The target was a DUF4430 domain-containing protein from Entelegynae, possibly represented by a single domain.

Target sequence: MRVQYSLNIGDEKDIVHTIFLRVPGNITVFEVMQLAQDADAKYKFQGKKMREQLLIYDIAGITNDFEDGKFWLLYVGKDAESMRYTNESPDKIALQDGTHIVMWYKKAHI

Starting nanobody, numbered sequentially along the chain: QVQLQESGGGLVQAGGSLRLSCAKSGRDSSIAVMGWFRQAPGKEREFVAAILWGQDFTNYADSVKGRFTILRDKGMNTAYLQMNSLEPEDTAVYYCAAAEEVRLRRSEADFWGQGTQVTVSS

The predicted pose of the binder on its target:
Amino acid sequence: MRVQYSLNIGDEKDIVHTIFLRVPGNITVFEVMQLAQDADAKYKFQGKKMREQLLIYDIAGITNDFEDGKFWLLYVGKDAESMRYTNESPDKIALQDGTHIVMWYKKAHI
Amino acid sequence: QVQLQESGGGLVQAGGSLRLSCAKSGRDSSIAVMGWFRQAPGKEREFVAAILWGQDFTNYADSVKGRFTILRDKGMNTAYLQMNSLEPEDTAVYYCAAAEEVRLRRSEADFWGQGTQVTVSS
Repeated sequence: MRVQYSLNIGDEKDIVHTIFLRVPGNITVFEVMQLAQDADAKYKFQGKKMREQLLIYDIAGITNDFEDGKFWLLYVGKDAESMRYTNESPDKIALQDGTHIVMWYKKAHI
Repeated sequence: QVQLQESGGGLVQAGGSLRLSCAKSGRDSSIAVMGWFRQAPGKEREFVAAILWGQDFTNYADSVKGRFTILRDKGMNTAYLQMNSLEPEDTAVYYCAAAEEVRLRRSEADFWGQGTQVTVSS
């Protein structure tokens, strides 16, 4: 199964990193993130269990900023035009061949 | 398609409390932000409160800080607005709003409820 995993950093995608992986079937977004960090330290992340969700709060040394309202936000899609935000826990999101995964560090303008 | 249904509006005396509910139905994974706006007669619709769905980061209009609290249920289907220490100036139609993007502005909300009337008497 082929997946694409990108880190987008900044509201205007000031920095973008992309890794392409061949992964086993029956794998979640969380497991792809683990495989990516094992392959390239740029994808190193930290998460914690909060209530019934796994929260990813740090990737590449960039930490969620509650004071400024900046967070690592998860987007999933079959291609660039179908990317959509999801609030599902990454360990519960199953993937299909060709899935695009984006973790996007950006300001929540609420 | 996401649909929003408000409830809990009504008549209350100044100093009282009221809780509004907004039930979300339809597709579950598409909403990033939920919030509340209000519109008093003769005024523009104004922001009241918003919550980033899942992260529980919140923001409030200055006029309601300390009196209003936005909450969500654990099932991620309902947002609440707890309104305490109500004043006559809080009288308005209250609208639930939601967005699929991680921002919520009056002109950029993707979904709106039909509104529920809140009336605060002296």

All structures and outcomes described here were computed rather than measured, and each effect reflects how a structure prediction model judged the interface.

The first variant carried Q55I in CDR2, where the glutamine had rested against target F71. It ranked better than the starting design and became the baseline. The isoleucine kept F71 and also reached target F66, while binder V102 gained target Y85 and binder L52 lost target A108. A nonpolar side chain probably suited the pair of aromatic rings better than a polar amide.

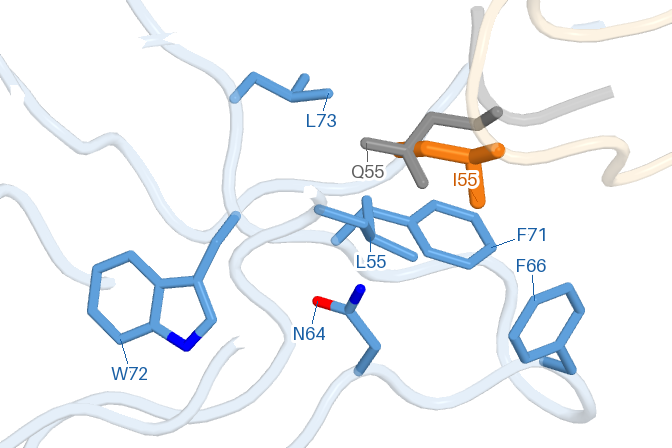
Q55I is shown near target F66 and F71, with the old side chain in gray, the new one in orange and target residues in blue. In every panel, a dashed line is a polar contact in that particular model; the description keeps to bonds found in a majority of the models.

The next variant combined D56N in CDR2 with R103V in CDR3. The aspartate had made no consistent contact, and the arginine had lain against target H109. The modelled interface improved, and both replacements were carried forward. N56 grazed target F66, V103 retained H109, and the two peripheral changes of the previous variant were reversed. Each replacement removed a charge, which may have eased burial at the interface, but their contributions could not be separated.

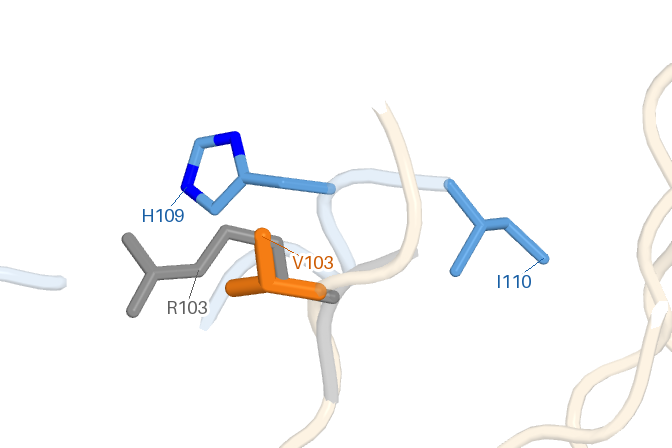
R103V is shown with target H109 and I110.

I55W enlarged the CDR2 residue that contacted target F66 and F71. This was predicted to destabilize the complex greatly, and the isoleucine stayed. The tryptophan kept both phenylalanines and added target L55 and Y57, so the contacts alone did not explain the loss. The large ring may have been difficult to accommodate in the loop as it then stood.

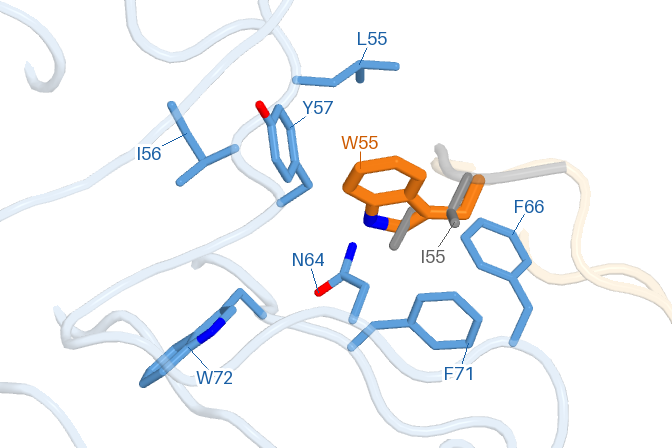
I55W is shown among target L55, Y57, F66 and F71.

F57M replaced a CDR2 ring that lay against target F66, G69, F71 and I110. The variant ranked far worse and was dropped. The model could no longer place the nanobody with confidence. Methionine is also hydrophobic, so the site probably needed the flat, rigid shape of phenylalanine as well as its nonpolar character.

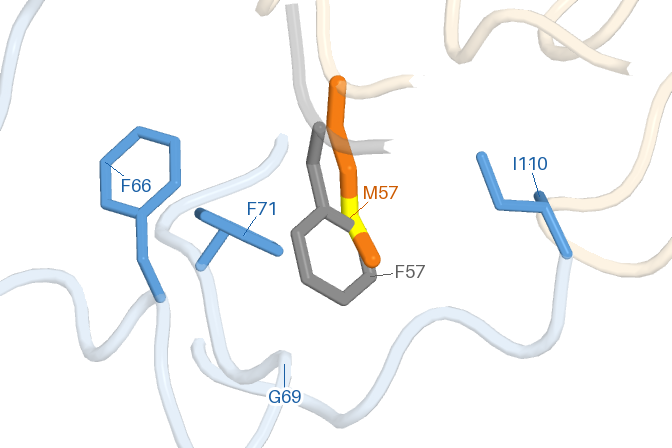
F57M is shown with target F66, G69, F71 and I110.

W53G removed the CDR2 side chain that had leaned on target N87. The ranking hardly moved, and the baseline was retained. The glycine backbone formed a hydrogen bond to target Y85, which binder L52 and V102 also touched, whereas binder S29 lost its contacts with target N87 and E88. These gains and losses may have cancelled, and the tryptophan appeared dispensable.

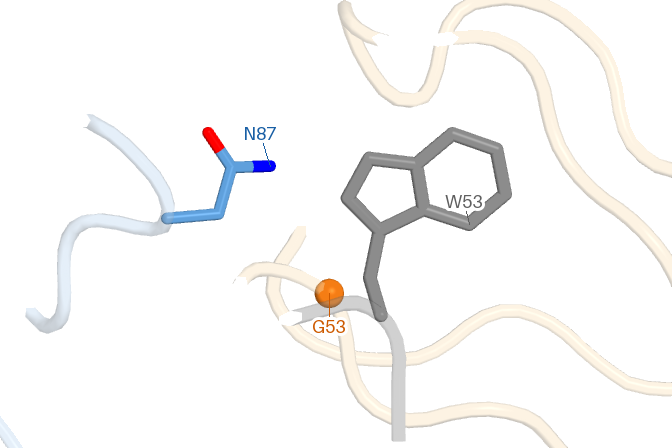
W53G is shown beside target N87.

S30T and A50V were introduced together. The CDR1 serine had only brushed target Y85, and the CDR2 alanine had sat against target I110. The modelled interface deteriorated sharply, and neither was kept. T30 lightly touched Y85 and N87 and V50 still met I110, but the nanobody shifted, separating its L52 from target A108 and loosening the side-chain contact of its N59 with I110. Crowding by the valine was a plausible cause, although the threonine could not be excluded.

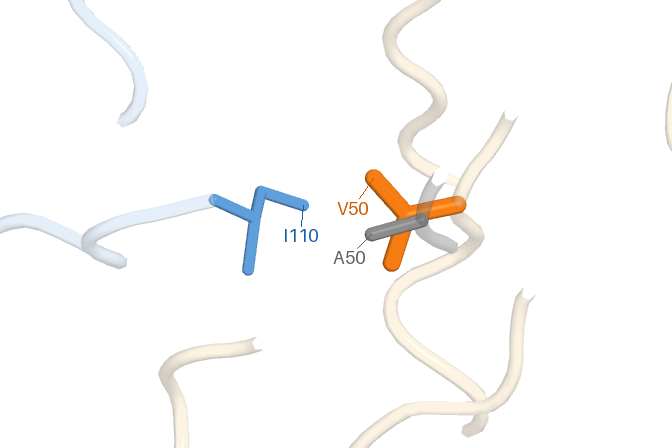
A50V is shown against target I110.

Another variant paired S30Y, at the same lightly engaged serine, with V102L in CDR3. The valine had nestled against target L73, K106 and A108, with a main-chain hydrogen bond to H109. By the model, this variant was less likely to bind, and it was set aside. L102 preserved the valine's contacts and Y30 reached target R84, while binder I55 gained target L55 and binder A50 lost I110. The leucine may have been too large for its site, but either replacement could have been responsible.

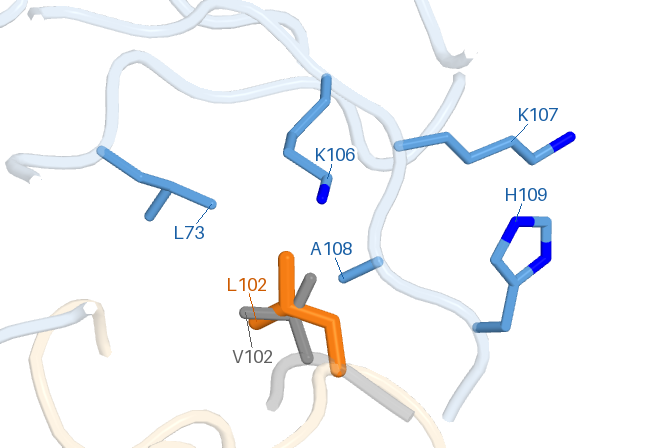
V102L is shown with target L73, K106, A108 and H109.

W53L, I55W and E100R were then made at once. In CDR2, W53 had contacted target N87 and I55 target F66 and F71, while in CDR3, E100 had only grazed target Y85. The combination ranked better and became the baseline. W55 now spread across target L55, I56, Y57, N64 and F71 and formed a hydrogen bond to the backbone of W72. L53 made only slight contact with N87. Binder S29 traded one hydrogen bond to N87 for one to target T86, and binder L52 lost A108. Two pairs of positive charges also came close, binder R100 with target R84 and framework K74 with target R51.

Since I55W alone had fared very badly, its effect depended on the accompanying replacements. Shrinking residue 53 may have let the loop seat the new ring, whose NH could supply a hydrogen bond that isoleucine could not. No variant tested this apart from E100R.

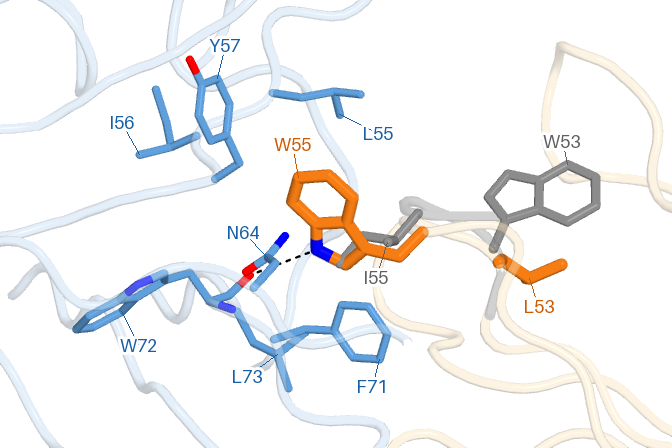
I55W and W53L are shown with target L55, I56, Y57, N64, F71 and W72.

I31V shortened a CDR1 residue whose backbone was hydrogen-bonded to target N87. The ranking was essentially unchanged, and the isoleucine remained. Valine made the same bond, as might be expected of an interaction that did not involve the side chain.

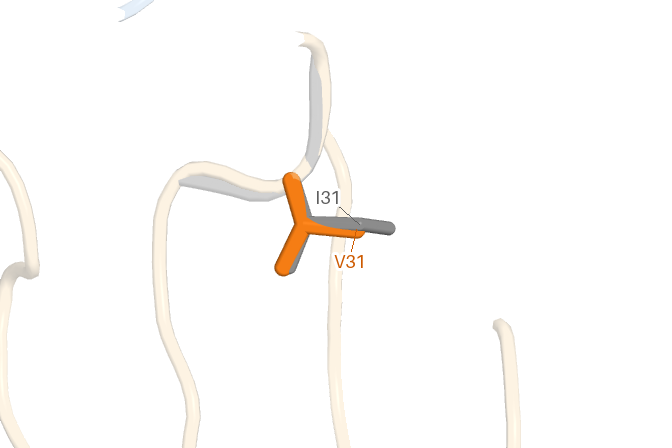
I31V is shown with no target residue close enough to be drawn.

V102I added a methylene group to the CDR3 valine that contacted target L73, K106, A108 and H109. The replacement was predicted to destabilize the complex and was not adopted. Isoleucine kept the same partners and the main-chain bond, so no lost contact accounted for the result. Together with the leucine variant, it suggested a site that valine already filled.

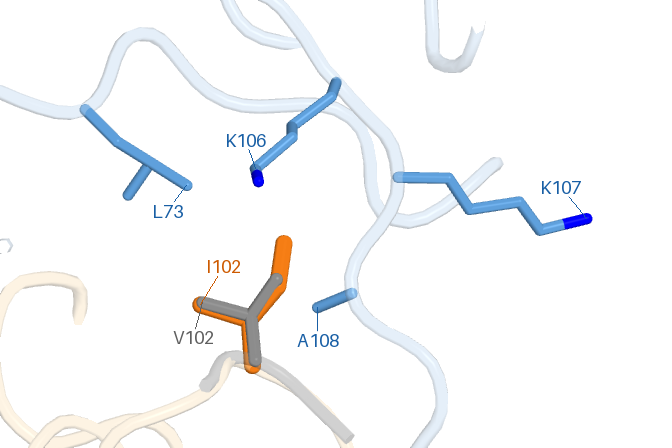
V102I is shown with target L73, K106, K107 and A108.

G54L placed a side chain on a CDR2 glycine that had been in only marginal contact with target L55 and Y85. The modelled interface improved, and this variant became the baseline. The leucine settled against target Q53, L55 and N87. It probably filled unused space next to binder W55, extending the nonpolar cover over target L55.

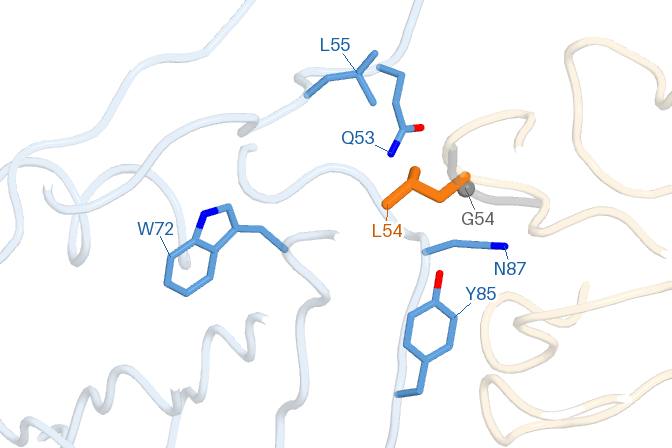
G54L is shown with target Q53, L55, Y85 and N87.

S29L altered a CDR1 serine that was hydrogen-bonded to target T86 and, through its backbone, to N87, and that also touched E88. The model found the variant about as likely to bind as the baseline, which was kept. Leucine lost the T86 bond but preserved the main-chain bond and rested on N87 and E88, while binder L54 lost N87. Added packing seemed to offset the missing polar contact.

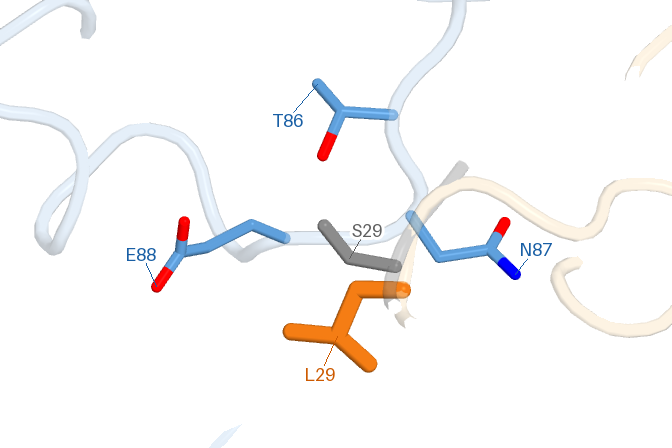
S29L is shown with target T86, N87 and E88.

V102Y put an aromatic ring in place of the CDR3 valine held by target L73, K106, A108 and H109. It ranked far worse and was discarded. No reliable binding arrangement emerged. As with leucine and isoleucine, excess bulk was the likely problem, here perhaps enough to disrupt the backbone pairing with H109.

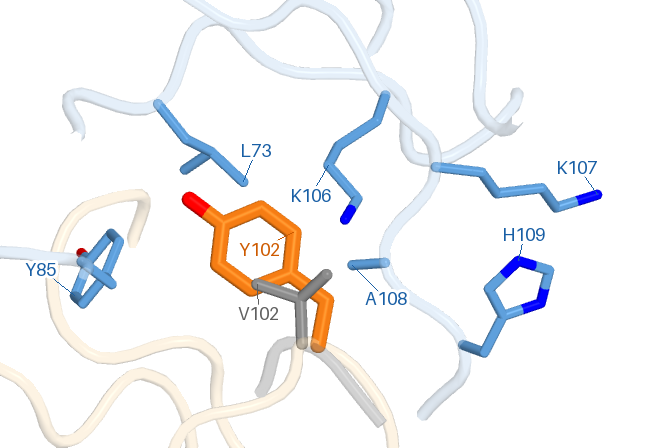
V102Y, laid onto the earlier design's pose, is shown with target L73, Y85, K106, A108 and H109.

I31P and A32R changed adjacent CDR1 residues, of which the first bonded to target N87 through its backbone and the second lay against target Y85. By the model, the variant was much less likely to bind, and the baseline stood. Its position on the target was left uncertain. Proline lacks a backbone NH and constrains the loop, and arginine brought bulk and charge to a site occupied by a methyl group, so either could have been disruptive.

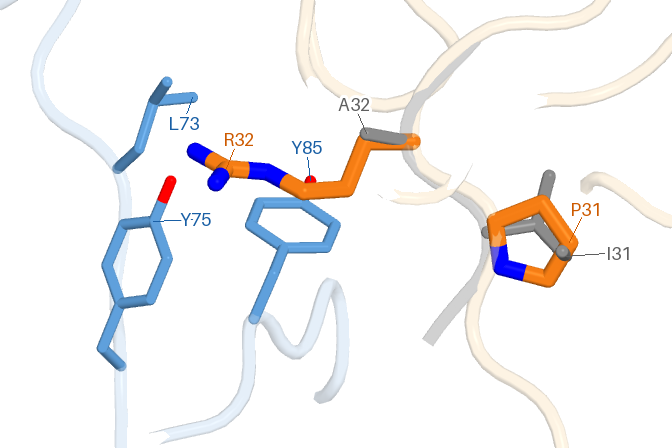
A32R and I31P, laid onto the earlier design's pose, are shown with target L73, Y75 and Y85.

L104F replaced a CDR3 leucine that engaged target H109 through a main-chain hydrogen bond. The ranking stayed level, and the leucine was retained. Phenylalanine kept the bond and added contact with target I110, suggesting that the backbone mattered more here than further packing.

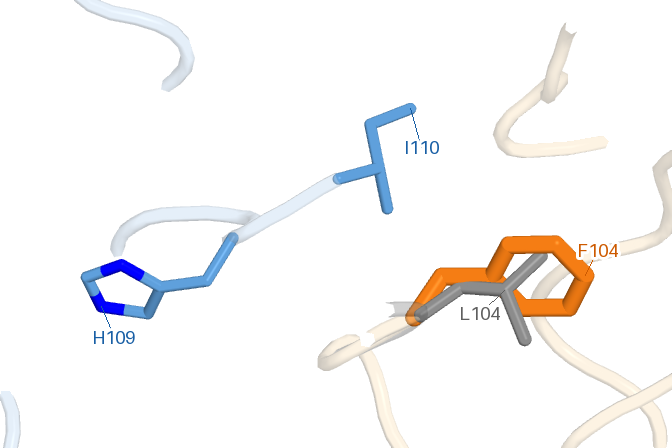
L104F is shown with target H109 and I110.

The next variant combined I31L in CDR1 with L52D and T58Y in CDR2. I31 had bonded to target N87 through its backbone, L52 had rested on target F71, and T58 had grazed target I110. These replacements were predicted to destabilize the complex severely, and none was kept. The model gave no dependable placement of the binder. Burying a carboxylate against F71 was the most obvious chemical liability, though it was not tested alone.

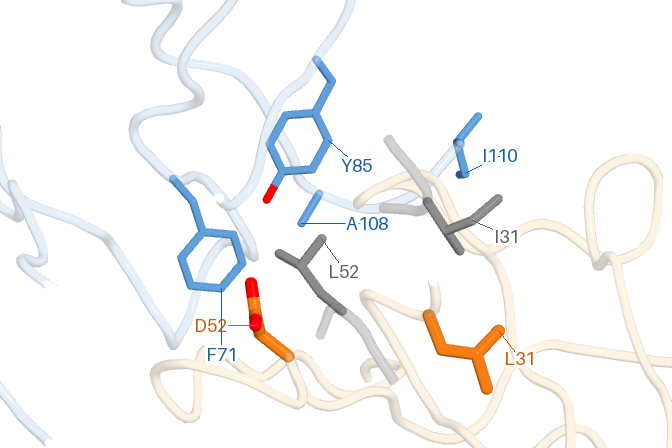
L52D and I31L are shown with target F71, Y85, A108 and I110.

N59R changed a CDR2 asparagine that touched target I110 and formed a hydrogen bond to its backbone. The modelled interface neither improved nor deteriorated appreciably, so the asparagine stayed. Arginine maintained the packing without the hydrogen bond, which implied that this bond was not essential.

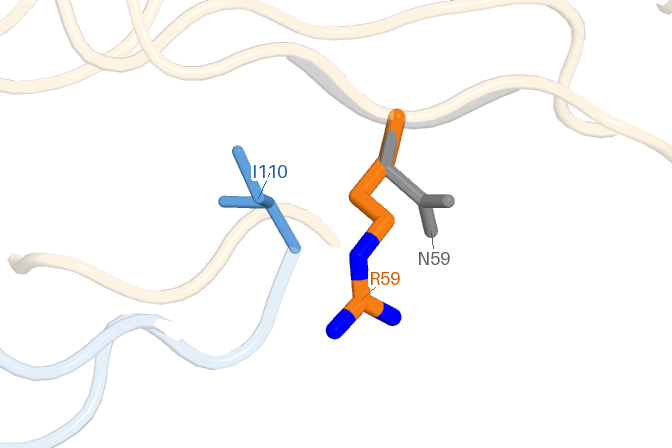
N59R is shown beside target I110.

L54G, W55F and L104I were made together. Binder L54 had contacted target Q53, L55 and N87, and binder W55 had covered target L55, I56, Y57, N64, F66 and F71 while bonding to W72. Binder L104 had paired with the H109 backbone. The variant ranked far worse and was not carried forward. G54 only skimmed target Y85, and F55 touched just target L55, F71 and L73, without the W72 bond. I104 kept its backbone bond and gained I110, while binder F57 lost target A108. The reduced CDR2 surface was the likeliest cause, consistent with the earlier benefit of G54L, although the replacements were not separated.

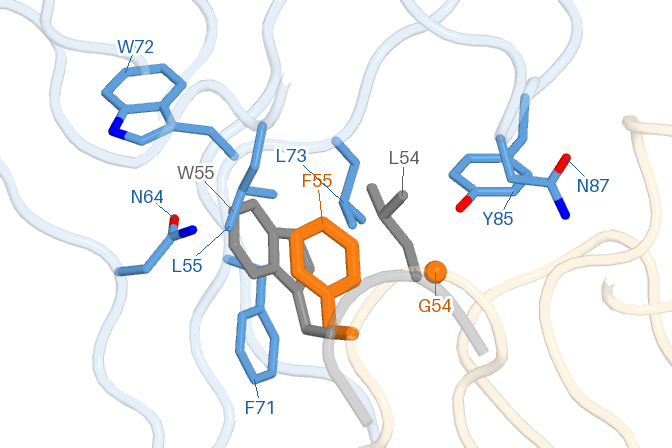
W55F and L54G are shown with target L55, N64, F71, W72, Y85 and N87.

T58I replaced the CDR2 threonine at the fringe of target I110. The ranking was little affected, and the baseline was unchanged. The isoleucine made no lasting contact with the target, so its greater hydrophobicity probably had nothing to act on.

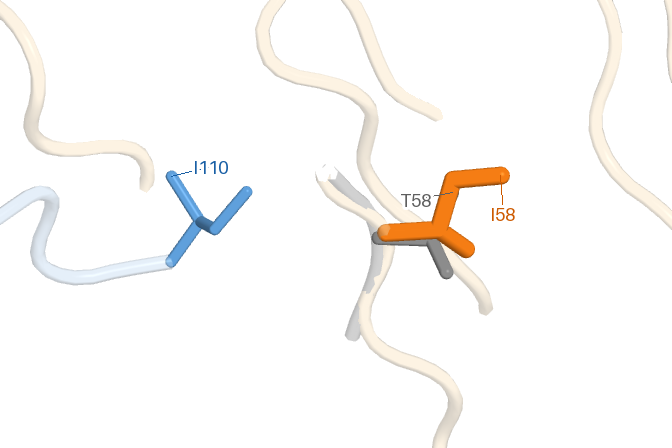
T58I is shown near target I110.

The best design overall was the baseline established by G54L. It differed from the start by W53L, G54L, Q55W, D56N, E100R and R103V, ranked far better, and had a confidently predicted interface.

Final sequence: QVQLQESGGGLVQAGGSLRLSCAKSGRDSSIAVMGWFRQAPGKEREFVAAILLLWNFTNYADSVKGRFTILRDKGMNTAYLQMNSLEPEDTAVYYCAAAREVVLRRSEADFWGQGTQVTVSS

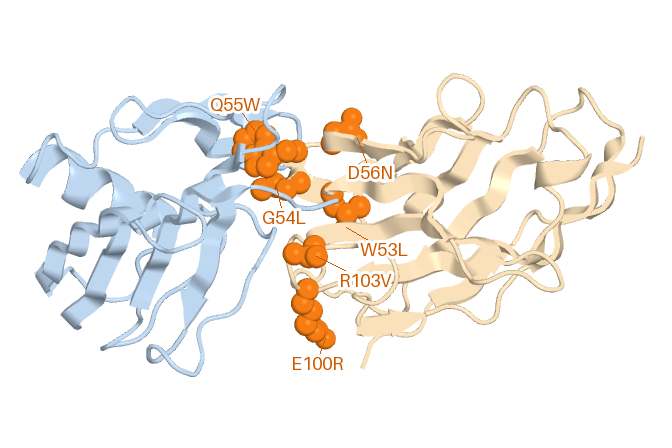
The final complex is shown with the target in pale blue, the binder in pale orange and the side chains that differ from the start as orange spheres.

The predictions favored a nanobody whose CDR2 covered the target's nonpolar surface around L55, F66, F71 and I110. On the binder, this meant phenylalanine at 57, leucine at 54 and tryptophan at 55, the last favored only when introduced with L53 and R100. In CDR3 they favored valine at 102, fitted against target L73, K106 and A108, with the backbones of 102 and 104 bonded to target H109. CDR1 added backbone bonds to target N87. Binder positions 29, 31, 58, 59 and 104 each tolerated a single replacement without gain.

The predictions disfavored enlarging binder residue 102, exchanging the ring at 57 for methionine, and trimming 54 and 55 together. With less certainty, because these replacements came in groups, they argued for keeping A32 and A50 small, L52 nonpolar, and position 31 free of proline.